# A minibinder against a DUF7508 domain-containing protein

The surface this binder covers is made mostly of loops, which present hydrophobic side chains and exposed backbone, with arginines close by. It belongs to a DUF7508 domain-containing protein from Alphaproteobacteria. The 67-residue minibinder meets it with strands, loops and a helix.

Target sequence: MSGLGIREAWRPFNQEAISELSAVLGVYEIGNSTGETLRIGYAGGRSLFGLRSELVDLLNASVPDGCCFRVECNMQYMSRWKELLMDHVARHGSIPPLNPPEDATNIGQLGQRVRGEQL

Starting binder: MKKVWRVYNYDEEEKETYILKDFKSKSSVIRFFRKEGFTVTEKDGILIIFNPHMKIIWATAERVEEN

This is the structural model for those sequences.
Amino acid sequence: MSGLGIREAWRPFNQEAISELSAVLGVYEIGNSTGETLRIGYAGGRSLFGLRSELVDLLNASVPDGCCFRVECNMQYMSRWKELLMDHVARHGSIPPLNPPEDATNIGQLGQRVRGEQL
Amino acid sequence: MKKVWRVYNYDEEEKETYILKDFKSKSSVIRFFRKEGFTVTEKDGILIIFNPHMKIIWATAERVEEN
């Protein structure tokens, strides 16, 4: 099976790389220096310039040095975000460590914490 | 009462309309979005902000009275 994840190559998570993004709606992943996913998010209608705006905001928050990111333009970003998050939970048993905890709790049907024992 | 040009986006996924930004003038809206590569046209007093990369209407703007 081809992976369900974002197919774009990882890019260094810095202002220069983010500034190269077009204004698009979609989903993103943040990964650490060894390619492990730290966060899965999206940019929708609340974002002035879509993924670029969301990633700039995230870069200005506390993110470990050496992180990378990748994006996927997708007009159905909520469904795609849920798919990516549920796939991550199925593979790893939890949401990514830098996702807000409410991504697992407030949208409990997205993915099951610890393999679906709590719905 | 103060009048502004208000930029809106209708989010198809969330089924909600968001206020993205207010500007003091029409020309400010046009310059701001054209600088970013959007096409801005006017129809019936409303600015249509078109994203040519995604080929969608990104936002609209209209003059409103500020509370």

Every structure and every verdict on binding here comes from computation rather than measurement. Each design is made from and compared with the template, meaning the best design so far.

## Strands 4 and 5 and the loop between them

The first design mutates binder Met54 to Thr and Ile56 to Tyr, and comes out far behind in the prediction. In the template, loop residue Met54 lies against target Val24, Leu25 and Met75, while Ile56 on strand 5 also meets Met75. The mutant cannot be placed reliably on the target, so neither mutation can be singled out. Both are dropped.

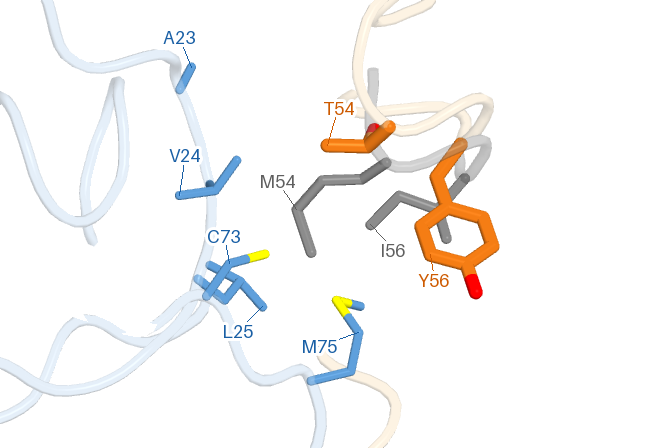
Binder Met54 to Thr and Ile56 to Tyr, with old side chains in gray, new ones in orange, and target residues including Val24, Leu25 and Met75 in blue. These views use one predicted model apiece and draw its polar contacts as dashes; some don't hold up in repeat predictions, and the text doesn't count them.

Mutating binder Asn51 to Ser and His53 to Leu is predicted to be advantageous. Asn51 on strand 4 gives up a hydrogen bond to the backbone of target Ala23, which serine only grazes. His53 rests on target Ser22, whereas leucine just brushes Ser22 and Val24. Meanwhile, binder Met54 gains contact with target Cys73. The loop may settle more favorably, though neither mutation can be credited alone. This design becomes the template.

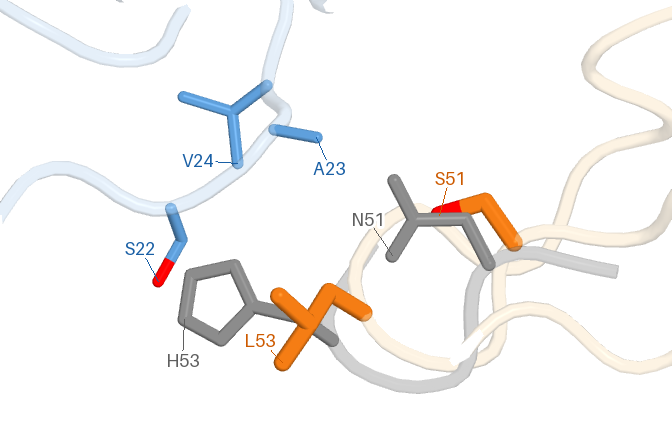
Binder Asn51 to Ser and His53 to Leu beside target Ser22, Ala23 and Val24.

With binder Trp58 to Leu, the modelled interaction gets much weaker. From strand 5, the tryptophan spans target Ala23, Val24, Leu25, Phe49 and Gly50 and hydrogen bonds to the Leu48 backbone. No dependable complex emerges with leucine, which is probably too small to bridge these loops and has no side-chain donor.

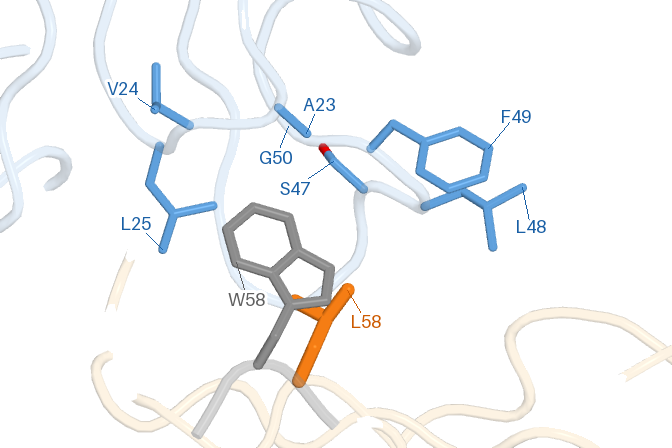
Binder Trp58 to Leu among target Ala23 to Leu25 and Ser47 to Gly50.

Binder Trp58 to Lys scores far below the template in the prediction. Its placement on the target is also uncertain. Lysine can donate a hydrogen bond, but it offers a charged, flexible chain where the hydrophobic site seems to favor a broad ring. Trp58 stays.

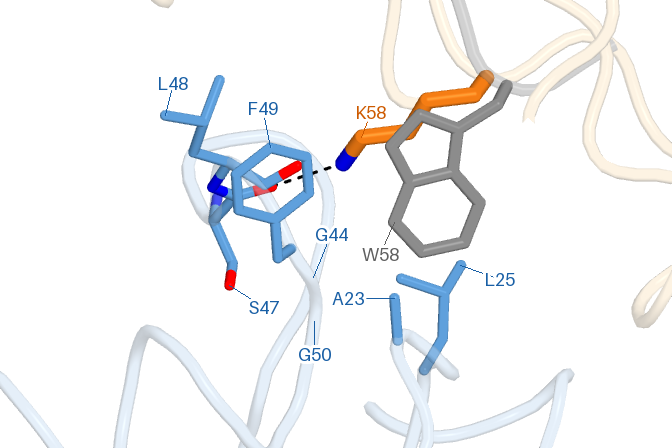
Binder Trp58 to Lys with target Ala23, Leu25, Leu48 and Phe49.

## Contacts around target Gly45 and Met75

The predicted effect of binder Asn9 to Ser, on strand 1, is positive. In the current template, asparagine only rests against target Gly45. Serine keeps that contact and hydrogen bonds to the glycine's backbone, perhaps because a shorter side chain fits better so close to the main chain. Binder Glu13 also gains a hydrogen bond to the backbone of target Met78. Ser9 joins the template.

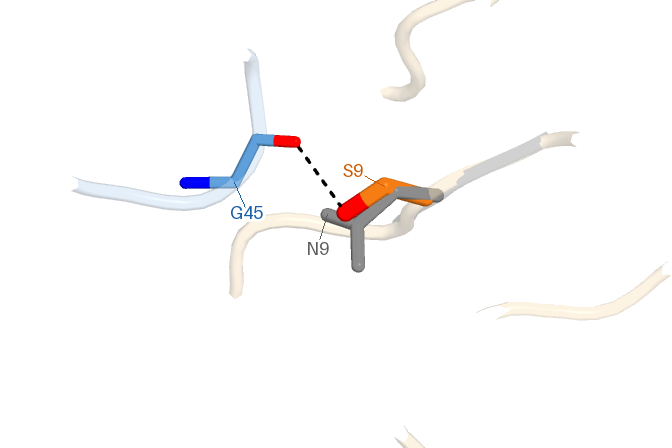
Binder Asn9 to Ser next to target Gly45.

Changing binder Met54 to Trp is predicted to be severely damaging. Methionine reaches target Val24, Leu25, Cys73 and Met75, and tryptophan keeps all but Leu25. Binder Ile56 also loses target Met75, and binder Glu13 loses its bond to Met78, which suggests that the bulky ring displaces other parts of the interface.

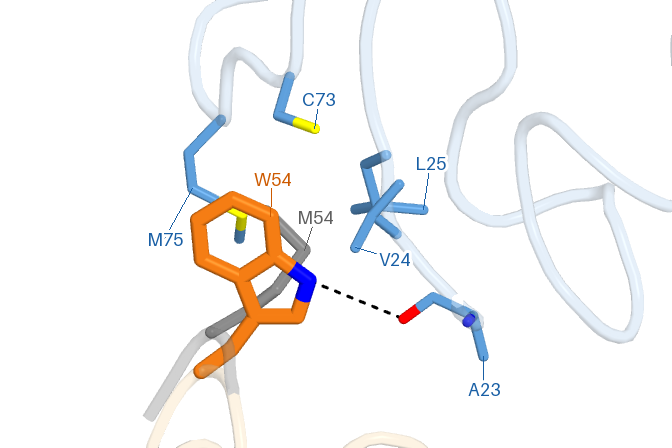
Binder Met54 to Trp with target Val24, Leu25, Cys73 and Met75.

A design with binder Met54 to Tyr falls far behind in the prediction. Tyrosine contacts target Val24 and Met75 and hydrogen bonds to the Leu25 backbone, but no longer nestles against Leu25 or Cys73. Binder Trp58 loses target Gly50, and the Glu13 bond goes again. A rigid ring apparently cannot follow this surface as methionine does.

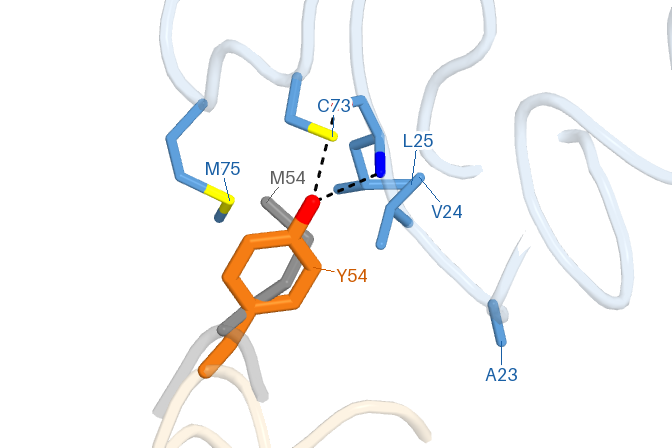
Binder Met54 to Tyr facing target Val24, Leu25, Cys73 and Met75.

When binder Tyr18 to Gln is paired with Met54 to Val, the predicted effect is strongly negative. The template's Tyr18, on strand 2, covers target Gly45 and Arg46. The mutant has no trustworthy bound arrangement to inspect, so the lost ring, valine's short reach or both could be responsible. The template keeps Tyr18 and Met54.

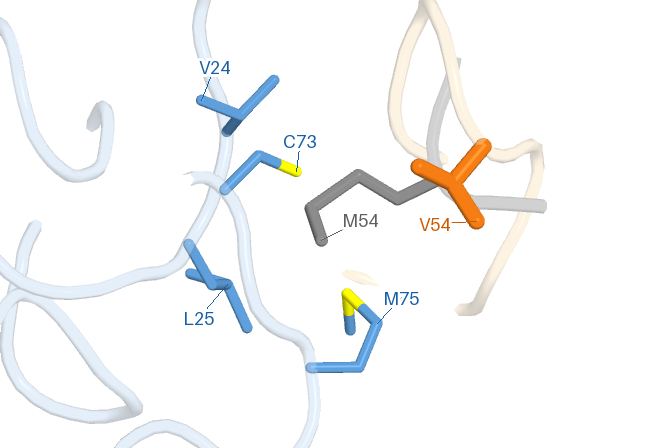
Binder Met54 to Val near target Val24, Leu25, Cys73 and Met75.

## Around target Arg46, Leu48 and Phe49

Binder Phe38 to Gln makes the modelled interaction much weaker. This loop phenylalanine lies against target Ala23 and Phe49, while glutamine only skims Ala23. The likely cost is the loss of a hydrophobic ring linking the two target loops, and Phe38 is retained.

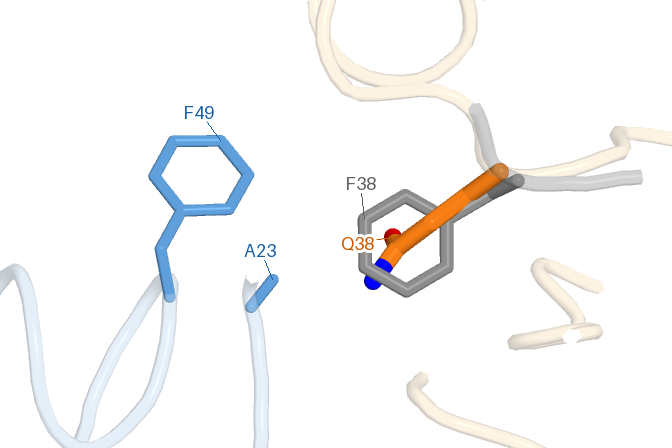
Binder Phe38 to Gln with target Ala23 and Phe49.

On strand 2, binder Leu20 to Gln comes out behind in the prediction. Leucine leans on target Arg46 and Leu48. Glutamine keeps Leu48 and hydrogen bonds to the backbone of Gly45 and Arg46, while binder Glu13 loses its bond to Met78. The new bonds may not repay the cost of taking an amide out of water. Leu20 stays.

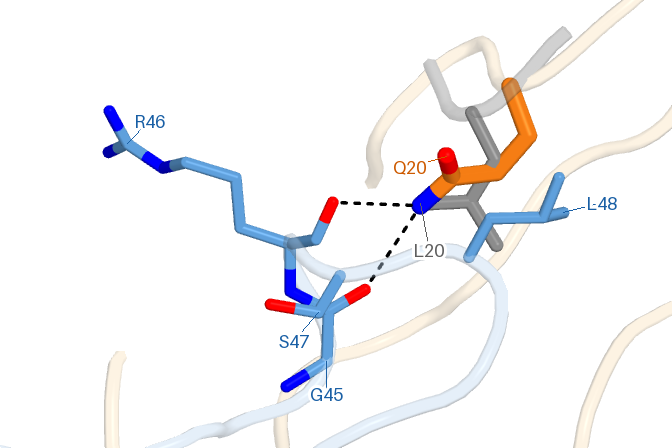
Binder Leu20 to Gln along target Gly45, Arg46, Ser47 and Leu48.

Together, binder Tyr18 to Met and Met54 to Ile are predicted to be very damaging. Met18 loses target Gly45 and hardly reaches Arg46. Ile54 holds target Val24 and Met75 but misses Leu25 and Cys73, and binder Glu13 slips off target Gln76 and Tyr77. Both mutated sites lose coverage, so the cost cannot be divided between them. Neither mutation is kept.

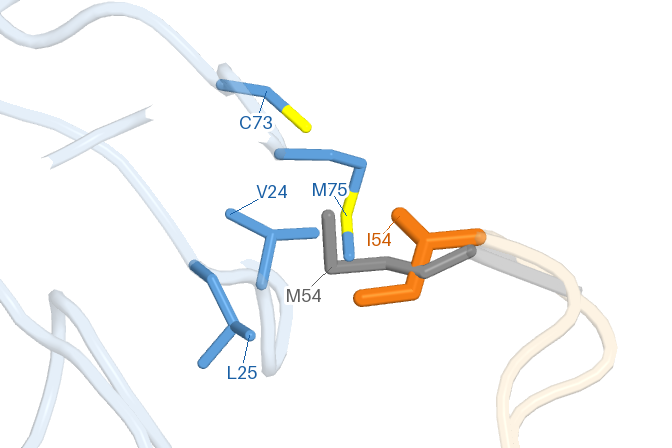
Binder Met54 to Ile beside target Val24, Leu25, Cys73 and Met75.

## The binder's loops, helix and first strand

Combining binder Glu13 to Ser with Met54 to His puts the design far below the template in the prediction. Glu13 stretches along target Gln76, Tyr77 and Met78, whereas serine keeps only Tyr77. His54 makes just glancing contact with target Val24 and Cys73. Lost hydrophobic packing at position 54 is a plausible cause, but the pair does not isolate it. The template is unchanged.

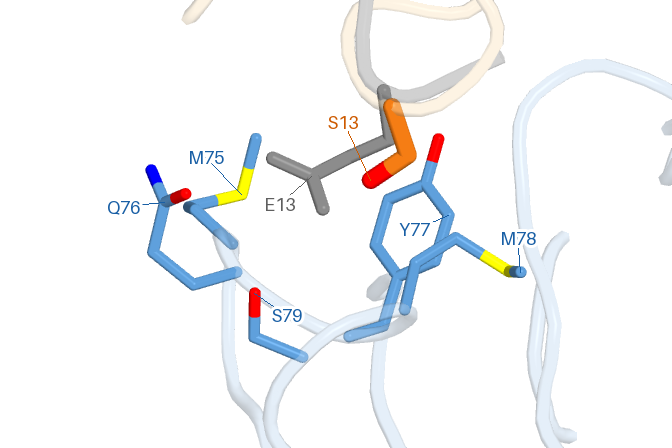
Binder Glu13 to Ser with the target stretch from Met75 to Ser79.

Binder Leu53 to Ile is predicted to be tolerated, with essentially no change. Leucine lightly brushes target Ser22, Ala23 and Val24, and isoleucine does the same to Ser22 and Val24. Branching probably matters little with so little contact. The template keeps Leu53.

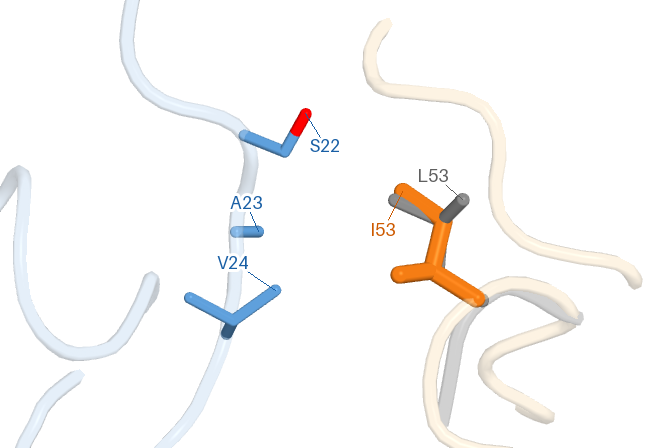
Binder Leu53 to Ile near target Ser22, Ala23 and Val24.

For binder Phe33 to His, in the helix, the predicted effect is large and negative. Phenylalanine sits against target Leu48 and Phe49. Histidine holds no consistent contact with the target, and the bond from binder Glu13 to Met78 disappears. The smaller, more polar ring seems poorly suited to this oily patch and is not adopted.

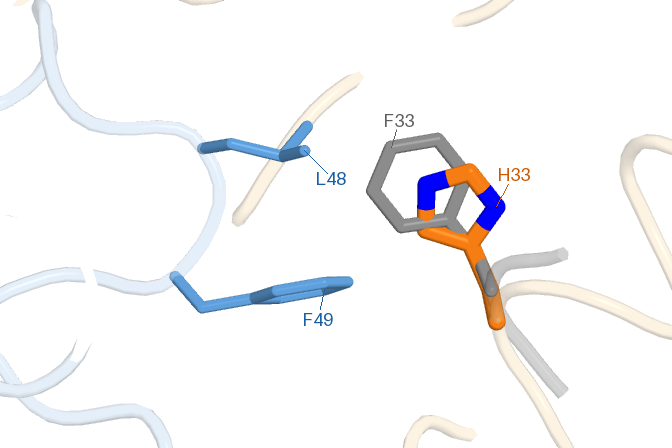
Binder Phe33 to His opposite target Leu48 and Phe49.

With binder Ser9 to Pro and Asp11 to Asn, both on strand 1, the modelled interaction weakens sharply. Pro9 still touches target Gly45 and Asn11 still bonds to target Tyr77, but both positions lose their hydrogen bonds to the Gly45 backbone. Binder Glu14 picks up bonds to Gly45 and Tyr77 without making up the difference. Proline may also distort the strand, though its share is unknown. Both mutations are dropped.

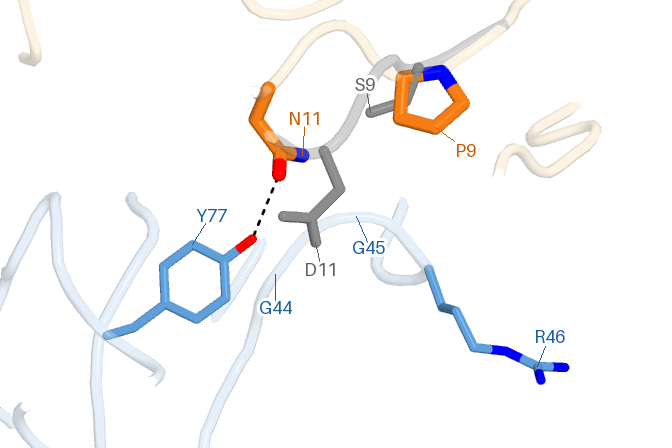
Binder Ser9 to Pro and Asp11 to Asn with target Gly44, Gly45, Arg46 and Tyr77.

Binder Glu13 to Gly comes out about level with the template in the prediction. The glutamate's contacts with target Gln76, Tyr77 and Met78 give way to a hydrogen bond between the glycine backbone and Tyr77. Binder Glu14 gains a bond to target Tyr42, while binder Tyr18 loses Gly45. The loop appears able to compensate for the missing side chain. Glu13 remains in the template.

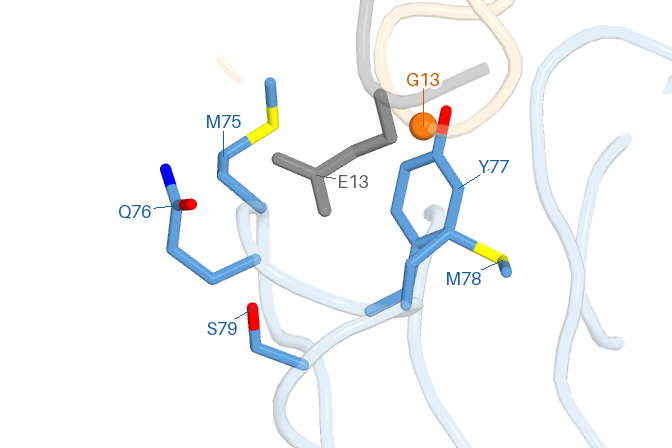
Binder Glu13 to Gly beside target Gln76, Tyr77 and Met78.

## The whole interface

The best design carries Asn9 to Ser, Asn51 to Ser and His53 to Leu. It comes out far ahead of the starting binder in the prediction, and its interface is modelled with confidence.

Final binder: MKKVWRVYSYDEEEKETYILKDFKSKSSVIRFFRKEGFTVTEKDGILIIFSPLMKIIWATAERVEEN

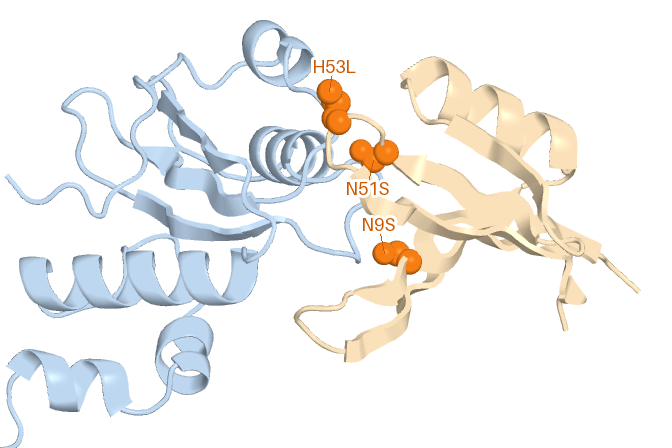
The final complex, with the target in pale blue, the binder in pale orange and the side chains that differ from the start as orange spheres.

The predictions favor a hydrophobic core with aromatic side chains around target Phe49. Binder Trp58 and Phe38 bridge from there to the Ala23 loop, and Phe33 covers Leu48 and Phe49. Binder Leu20 is preferred to glutamine beside target Leu48. At position 54, slender, flexible methionine fits target Val24, Leu25, Cys73 and Met75, and every design that replaces it falls far behind, although only Trp and Tyr are tested alone.

At target Gly45, the predictions favor a small hydrogen-bonding residue, binder Ser9. Binder Asp11, Tyr18 and Ile56 are changed only in pairs, and Phe32 and Glu36, which forms a salt bridge to target Arg52, are untested, so keeping them is the cautious choice. Ser51 and Leu53 are favored as a pair, and there is some freedom at positions 13 and 53. The changes to avoid are shrinking the core aromatics, putting large rings at position 54, and trading hydrophobic contact for polar groups, even ones that add hydrogen bonds.